# Editing a nanobody against a Halomonas ankyrin repeat protein

Let us begin with the surface our binder covers: a patch of helices, largely hydrophobic, bordered by loops that carry polar and charged side chains. It belongs to an ankyrin repeat domain-containing protein from Halomonas sp. FME63, and our sequence may be just one domain of it.

The target: MTRSYTATDFFQGPQLAMAEAIERNDMEVLRQGAEHGIDLHARGDRQITLMWFALLQENTDAIRTLVELGVH

The starting nanobody: QVQLQESGGGLVEAGGSLRLSCLGSGLTSSLFEMGWFRQAPGKEREFVASITISSGSTNYADSVKGRFTISRDNAKNTVYLQMSSLKPEDTAVYYCAGISTSGKAVWGQGTQVTVSS

Every structure and effect here is a computed prediction, with no binding measurements behind it. Residues are numbered sequentially along each chain, not by an antibody scheme.

At the start, the target's Trp52 touches the binder's Glu33, Phe37, Phe47, Ser50 and Ile99. The binder's Phe32 and Asn59 reach the bordering loops, and its framework meets the target's Tyr5 and Leu55. Each trial is made on the best design so far and compared with it.

## Trial 1: serine 50 to valine

Changing serine 50 to valine is predicted to diminish binding. This CDR2 serine rests against the target's Trp52, and with valine the complex cannot be modelled reliably. A greasy side chain might seem a natural partner for tryptophan, but the branched valine may not fit. Serine stays.

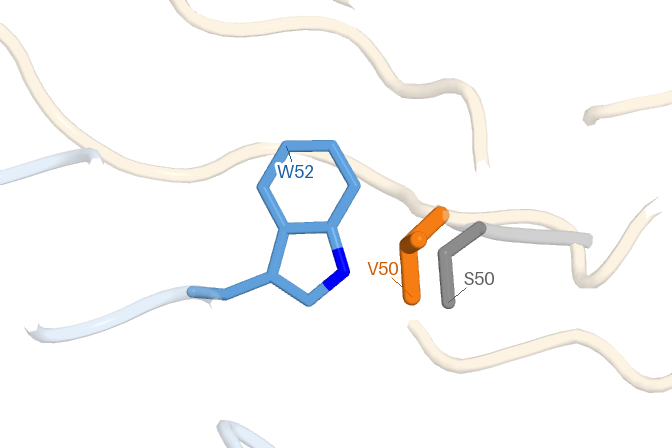
Serine 50 to valine beside the target's Trp52, with the old side chain gray, the new one orange and the target's residues blue. In every panel, a dashed line is a polar contact in that particular model; only those that persist from model to model count as bonds in the text.

## Trial 2: methionine 34 to arginine

Methionine 34 to arginine is also predicted to diminish binding. Met34, in CDR1, only grazes the target's Trp52, yet the variant has no dependable placement. This position usually points into a nanobody's core, where a charge could unsettle the loop. We keep methionine.

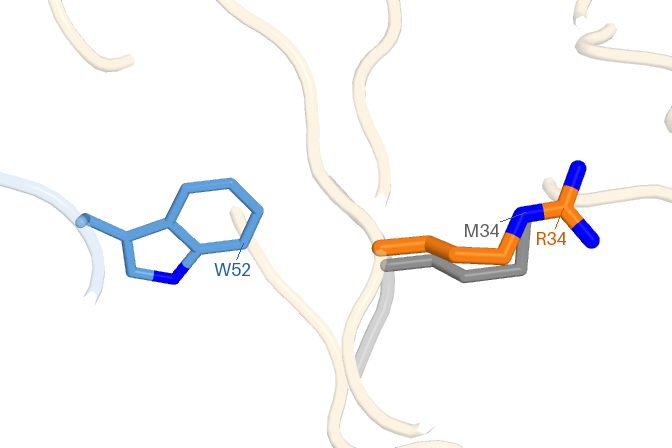
Methionine 34 to arginine, with the target's Trp52.

## Trial 3: phenylalanine 32 to tyrosine, serine 50 to arginine

Together, phenylalanine 32 to tyrosine and serine 50 to arginine are predicted to diminish binding greatly. Phe32 of CDR1 lies against the target's Val67 and His72, and Ser50 against its Trp52. After we add a hydroxyl at one site and a long, charged chain at the other, the binding arrangement becomes uncertain. Either edit could be responsible, and both are dropped.

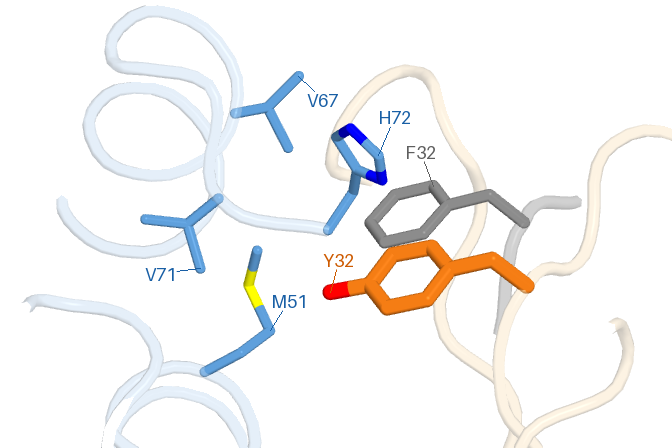
Phenylalanine 32 to tyrosine, with the target's Met51, Val67, Val71 and His72.

## Trial 4: lysine 104 to arginine

Lysine 104 to arginine is predicted to boost binding. Neither side chain at this CDR3 position holds a lasting contact with the target. Elsewhere, the binder's Ala97 comes against the target's Trp52, while its Glu33 loses a hydrogen bond to that tryptophan and its Phe37 leaves the target's Leu55. These mixed shifts do not clearly explain the gain. Arg104 is carried forward.

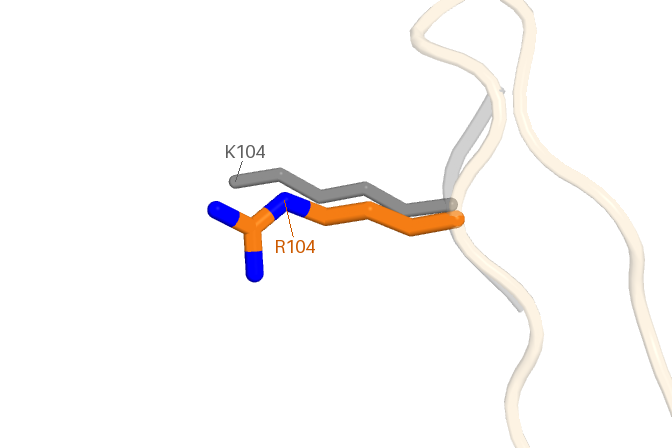
Lysine 104 to arginine, with no target residue close enough to draw.

## Trial 5: asparagine 59 to threonine

With asparagine 59 to threonine, we get a predicted boost in binding. This CDR2 asparagine leans on the target's Arg43 and Gln47 and hydrogen-bonds to the Gln47 backbone. Threonine still touches both but bonds to Arg43 instead. Its short, hydroxyl-bearing side chain seems to suit this polar edge, and we keep it.

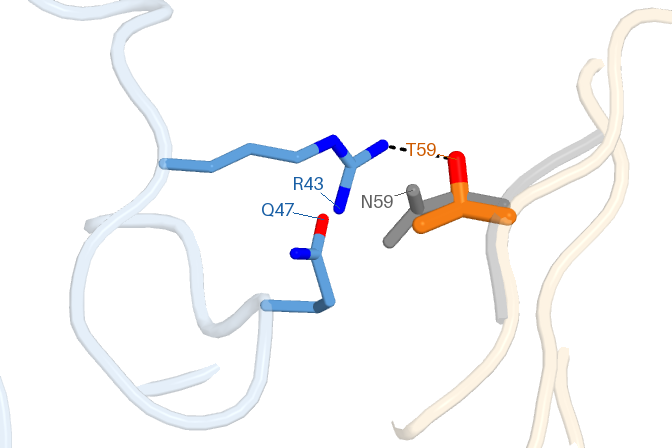
Asparagine 59 to threonine, with the target's Arg43 and Gln47.

## Trial 6: serine 50 to tryptophan

Serine 50 to tryptophan is predicted to diminish binding sharply. Where the small serine meets the target's Trp52, we now have the largest side chain of all, and no trustworthy complex emerges. Valine, arginine and tryptophan differ in chemistry but all exceed serine in size, which suggests that space is limited. Serine remains.

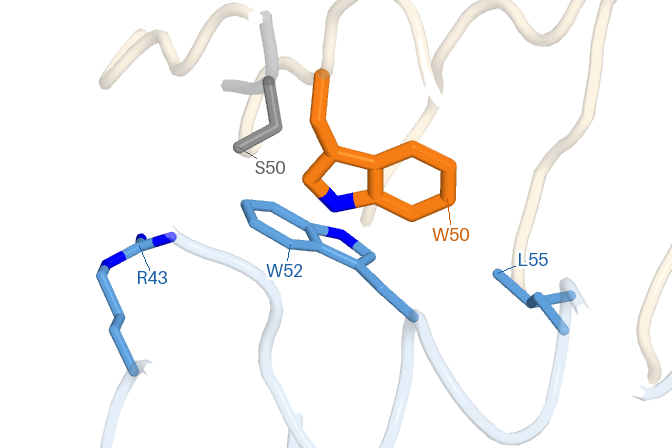
Serine 50 to tryptophan, with the target's Arg43, Trp52 and Leu55.

## Trial 7: phenylalanine 32 to aspartate

Phenylalanine 32 to aspartate should, by prediction, diminish binding greatly. The ring that covers the target's Val67 and His72 gives way to a short, charged group, and the binder's position becomes unclear. Aspartate probably cannot replace that nonpolar surface, so we keep the ring.

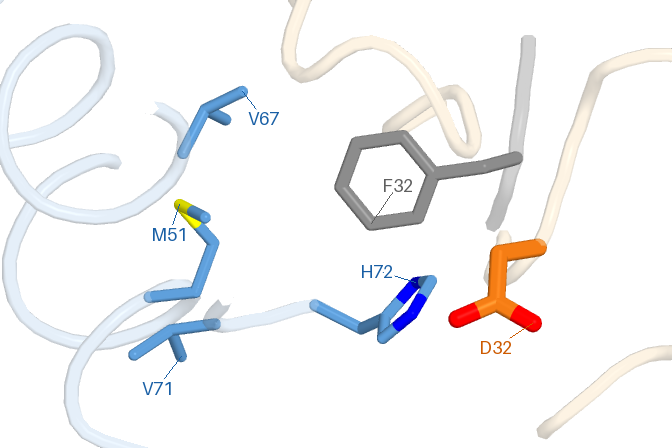
Phenylalanine 32 to aspartate, with the target's Met51, Val67, Val71 and His72.

## Trial 8: alanine 97 to serine

Alanine 97 to serine is predicted to diminish binding by a wide margin. At the base of CDR3, the alanine's methyl group touches the target's Trp52. Adding just a hydroxyl leaves no reliable model, perhaps because the spot is tight and offers it no partner. Alanine stays.

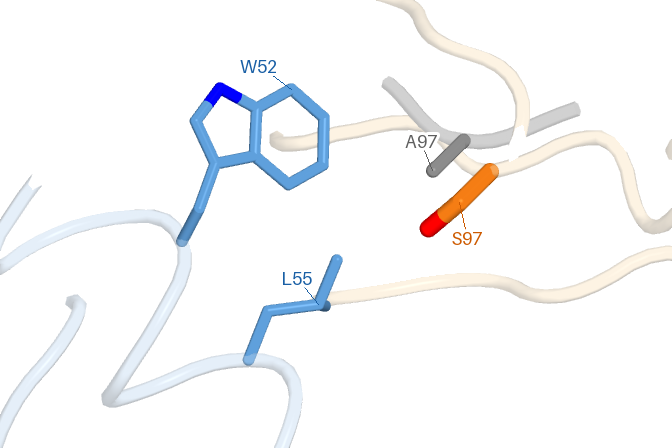
Alanine 97 to serine, with the target's Trp52 and Leu55.

## Trial 9: threonine 52 to isoleucine, serine 55 to glycine

The pairing of threonine 52 to isoleucine and serine 55 to glycine is predicted to boost binding. Neither of these binder positions, both in CDR2, touches the target consistently before or after. However, the binder's Glu33 regains its hydrogen bond to the target's Trp52. The loop may settle differently, though we cannot credit either edit alone. Both go forward.

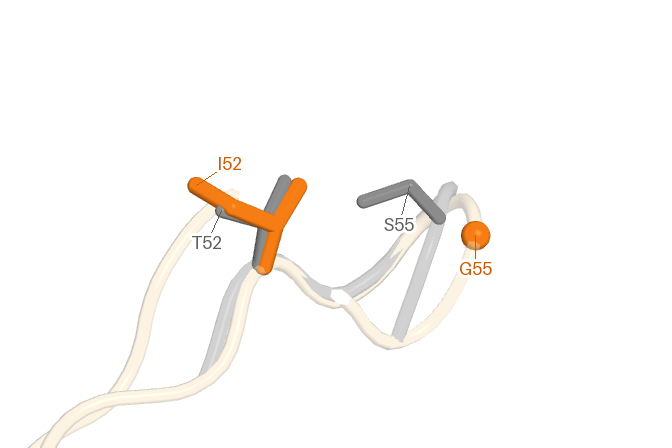
Threonine 52 to isoleucine and serine 55 to glycine, with no target residue near enough to show.

## Trial 10: glycine 103 to aspartate, alanine 105 to asparagine

Glycine 103 to aspartate with alanine 105 to asparagine is predicted to diminish binding severely. In CDR3, Gly103 skims the target's Thr60, Ile63, Arg64 and Val67, while Ala105 sits against its Leu55. Afterward, Asp103 makes a backbone hydrogen bond with Thr60, and Asn105 meets the target's Glu58 instead.

The rest of the interface shifts too. The binder's Phe37 trades the target's Leu56 for Ile48, its Thr59 leaves Gln47, its Ile52 reaches His72, and its Glu44 forms a salt bridge with Arg46. The new contacts apparently do not pay for the lost ones, and we discard the pair.

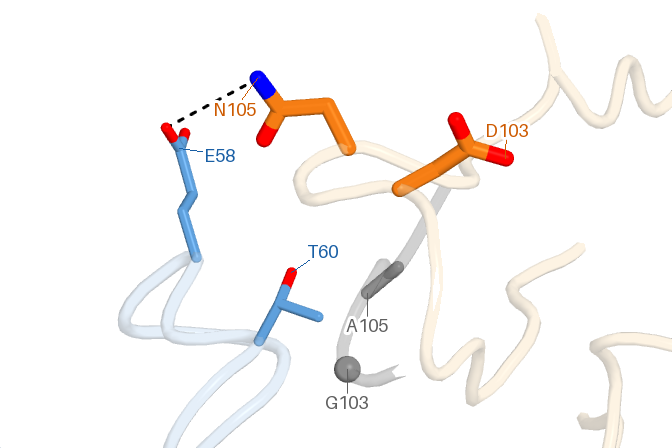
Glycine 103 to aspartate and alanine 105 to asparagine, with the old binder laid onto the new pose and the target's Glu58 and Thr60 drawn.

## Trial 11: isoleucine 99 to leucine

Isoleucine 99 to leucine is predicted to boost binding. Both isomers, here in CDR3, nestle against the target's Met51 and Trp52. With leucine, the binder's Phe32 also reaches Met51, and its Glu33 forms a salt bridge with the target's Arg43. Moving the branch farther from the backbone may let these neighbors seat better. We adopt Leu99.

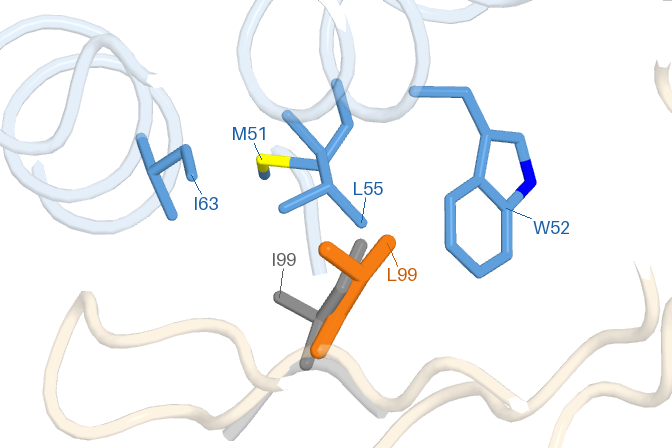
Isoleucine 99 to leucine, with the target's Met51, Trp52, Leu55 and Ile63.

## Trial 12: threonine 59 to asparagine

Going back from threonine 59 to asparagine is predicted to diminish binding. Contact with the target's Arg43 and Gln47 persists, but the hydrogen bond moves from Arg43 to Gln47. This mirrors trial 5 and supports the idea that Arg43 is the more useful partner. Threonine stays.

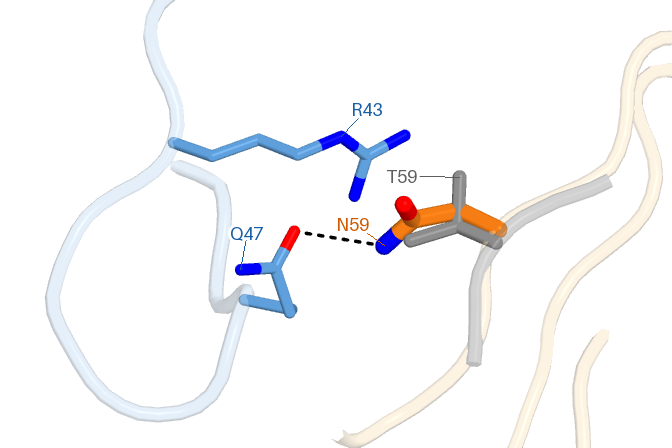
Threonine 59 to asparagine, with the target's Arg43 and Gln47.

## Trial 13: leucine 99 to alanine

Trimming leucine 99 to alanine is predicted to diminish binding greatly. Leucine fills the space beside the target's Met51 and Trp52, and without it the complex is poorly defined. A lone methyl probably leaves a hydrophobic gap, so we retain leucine.

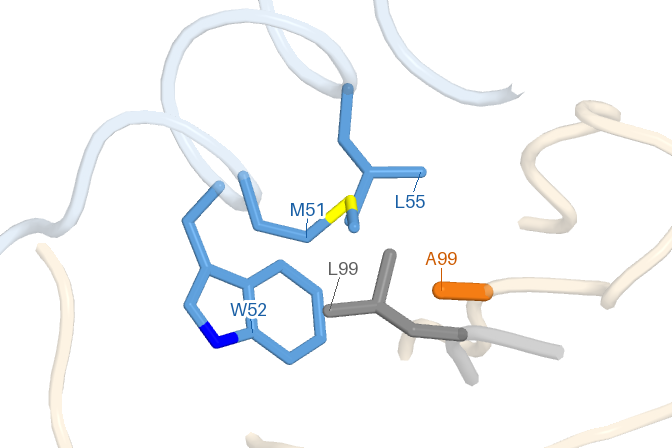
Leucine 99 to alanine, with the target's Met51, Trp52 and Leu55.

## Trial 14: alanine 97 to valine, threonine 101 to serine

Combined, alanine 97 to valine and threonine 101 to serine are predicted to diminish binding steeply. Within CDR3, Ala97 touches the target's Trp52 and Thr101 just brushes its Val67 and His72. The variant cannot be placed with confidence. Crowding by valine is plausible, but the edits are not separated, and neither is kept.

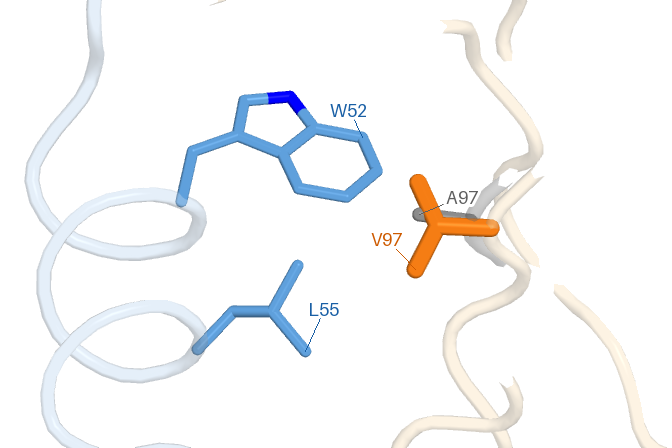
Alanine 97 to valine, with the target's Trp52 and Leu55.

## Trial 15: alanine 97 to serine

On the updated design, alanine 97 to serine is again predicted to diminish binding greatly. The alanine still meets the target's Trp52, and serine again leaves the arrangement unresolved. The edits adopted since trial 8 do not appear to make room for a hydroxyl, so alanine remains.

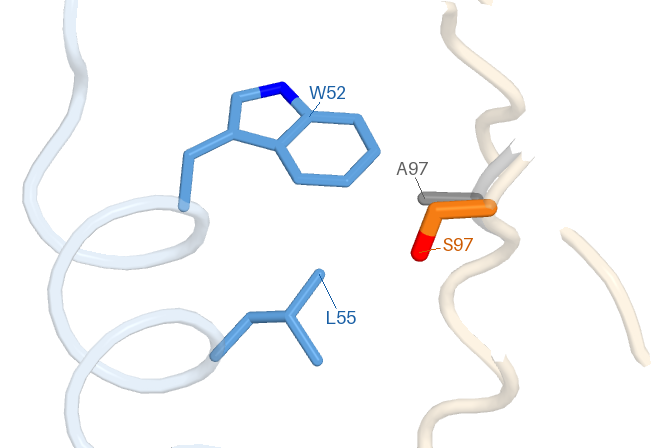
Alanine 97 to serine in the updated design, with the target's Trp52 and Leu55.

## Trial 16: alanine 105 to isoleucine

For alanine 105 to isoleucine, binding is predicted to diminish sharply. Alanine touches the target's Leu55, whereas isoleucine yields no credible complex. Both it and the earlier asparagine are bulkier than alanine, so size may matter more here than a hydrophobic match. We keep alanine.

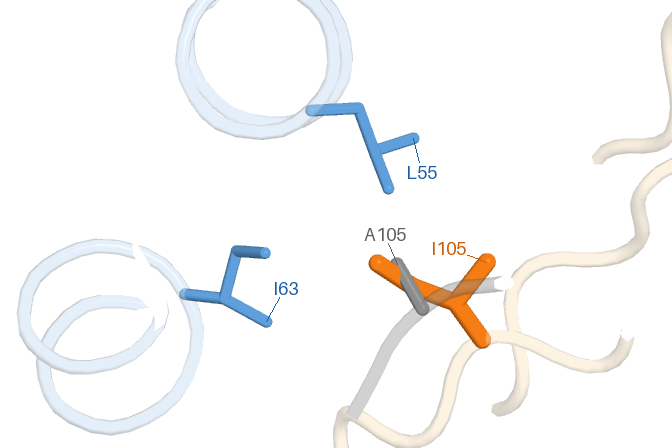
Alanine 105 to isoleucine, with the target's Leu55 and Ile63.

## Trial 17: glycine 103 to aspartate

On its own, glycine 103 to aspartate is predicted to diminish binding greatly. Glycine's light touch on the target's helix around Ile63 disappears, and aspartate finds no stable partner, although the binder's Thr101 settles against the target's Val67. The loop may need glycine's flexibility or small size. This edit could thus account for the loss in trial 10, and glycine stays.

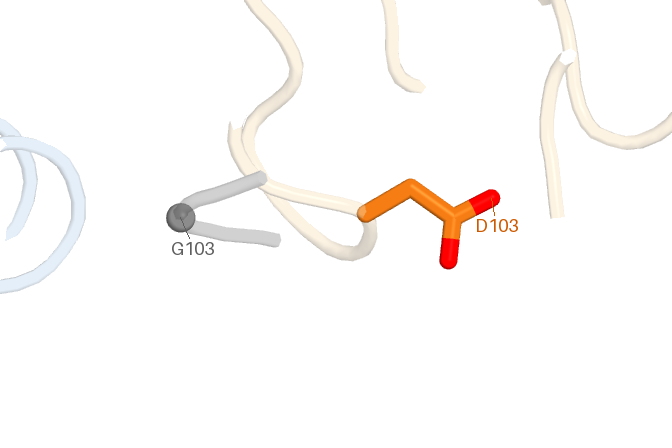
Glycine 103 to aspartate, with the old binder laid onto the new pose and no target residue close enough to draw.

## Trial 18: phenylalanine 32 to glutamine, glutamate 33 to tyrosine

Phenylalanine 32 to glutamine plus glutamate 33 to tyrosine is predicted to diminish binding heavily. Phe32 now lies against the target's Met51 and His72. Its CDR1 neighbor Glu33 forms a salt bridge with the target's Arg43 and both touches and hydrogen-bonds to its Trp52. With that ring and that charge replaced, no dependable model results. We cannot divide the blame, and both edits are set aside.

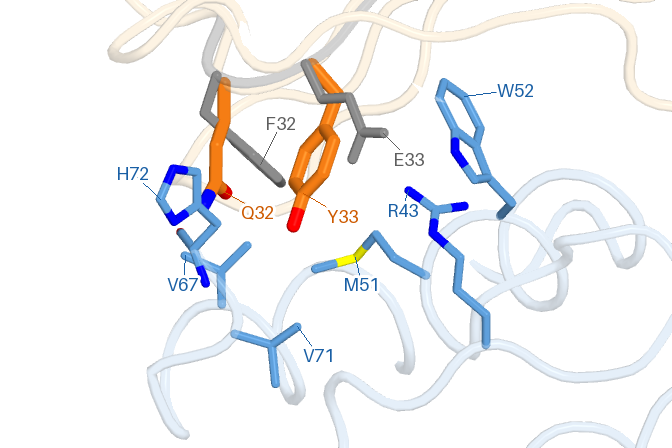
Phenylalanine 32 to glutamine and glutamate 33 to tyrosine, laid onto the earlier design's pose, with target residues including Arg43, Met51, Trp52 and His72.

## Trial 19: leucine 99 to tyrosine, arginine 104 to tyrosine

Leucine 99 to tyrosine together with arginine 104 to tyrosine is predicted to diminish binding greatly. Tyr99 keeps leucine's contacts with the target's Met51 and Trp52 and adds Leu55, while Tyr104 gives up arginine's faint touch on the target's Ile63. The binder's Glu44 gains a salt bridge with the target's Arg46, but its Phe32 leaves Met51 and its Ala97 leaves Trp52. The ring at 99 may push its neighbors away, though either edit could contribute. Neither is kept.

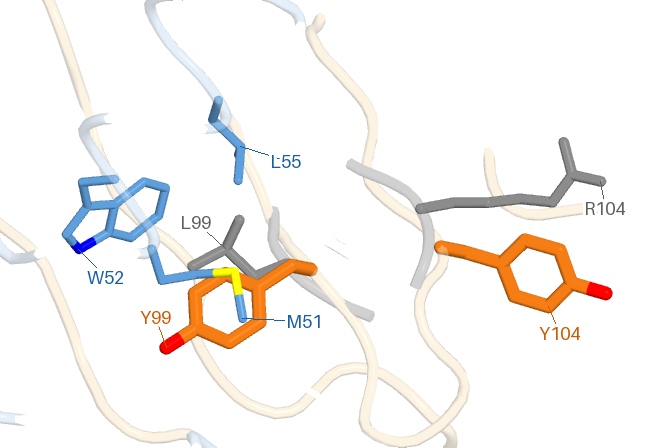
Leucine 99 to tyrosine and arginine 104 to tyrosine, with the target's Met51, Trp52 and Leu55.

## What this target wants from a binder

The best design overall comes from trial 11: QVQLQESGGGLVEAGGSLRLSCLGSGLTSSLFEMGWFRQAPGKEREFVASIIISGGSTTYADSVKGRFTISRDNAKNTVYLQMSSLKPEDTAVYYCAGLSTSGRAVWGQGTQVTVSS

It carries threonine 52 to isoleucine, serine 55 to glycine, asparagine 59 to threonine, isoleucine 99 to leucine and lysine 104 to arginine. It is predicted to bind far better than the start, with a confidently modelled interface.

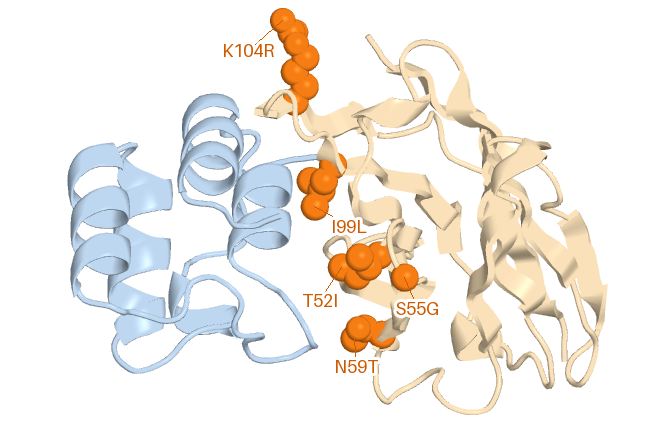
The whole final complex, with the target pale blue, the binder pale orange and the side chains that differ from the start as orange spheres.

The predictions favor a close fit around the target's Met51 and Trp52. On the binder, that means leucine at 99, phenylalanine at 32, a small serine at 50 and alanine at 97. Toward the target's Leu55 and the helix around Ile63, they favor a compact CDR3, with Ala105 and Gly103.

At the polar edge, the favored designs engage the target's Arg43 through a salt bridge from Glu33 and a hydrogen bond from Thr59. The binder's Arg104 and its Ile52 and Gly55 pair seem to help indirectly. Its framework contributes too, although no trial edits it: Phe37, Phe47 and Trp107 cover the target's Ile48, Trp52, Leu55 and Leu56 between them, while Glu44 and Arg45 meet its Tyr5.

Finally, the predictions argue against extra bulk at binder positions 50, 97 and 105, against shrinking 99, and against the charges tried at 32, 34 and 103. They give no reward for a new salt bridge when it comes with lost hydrophobic contacts.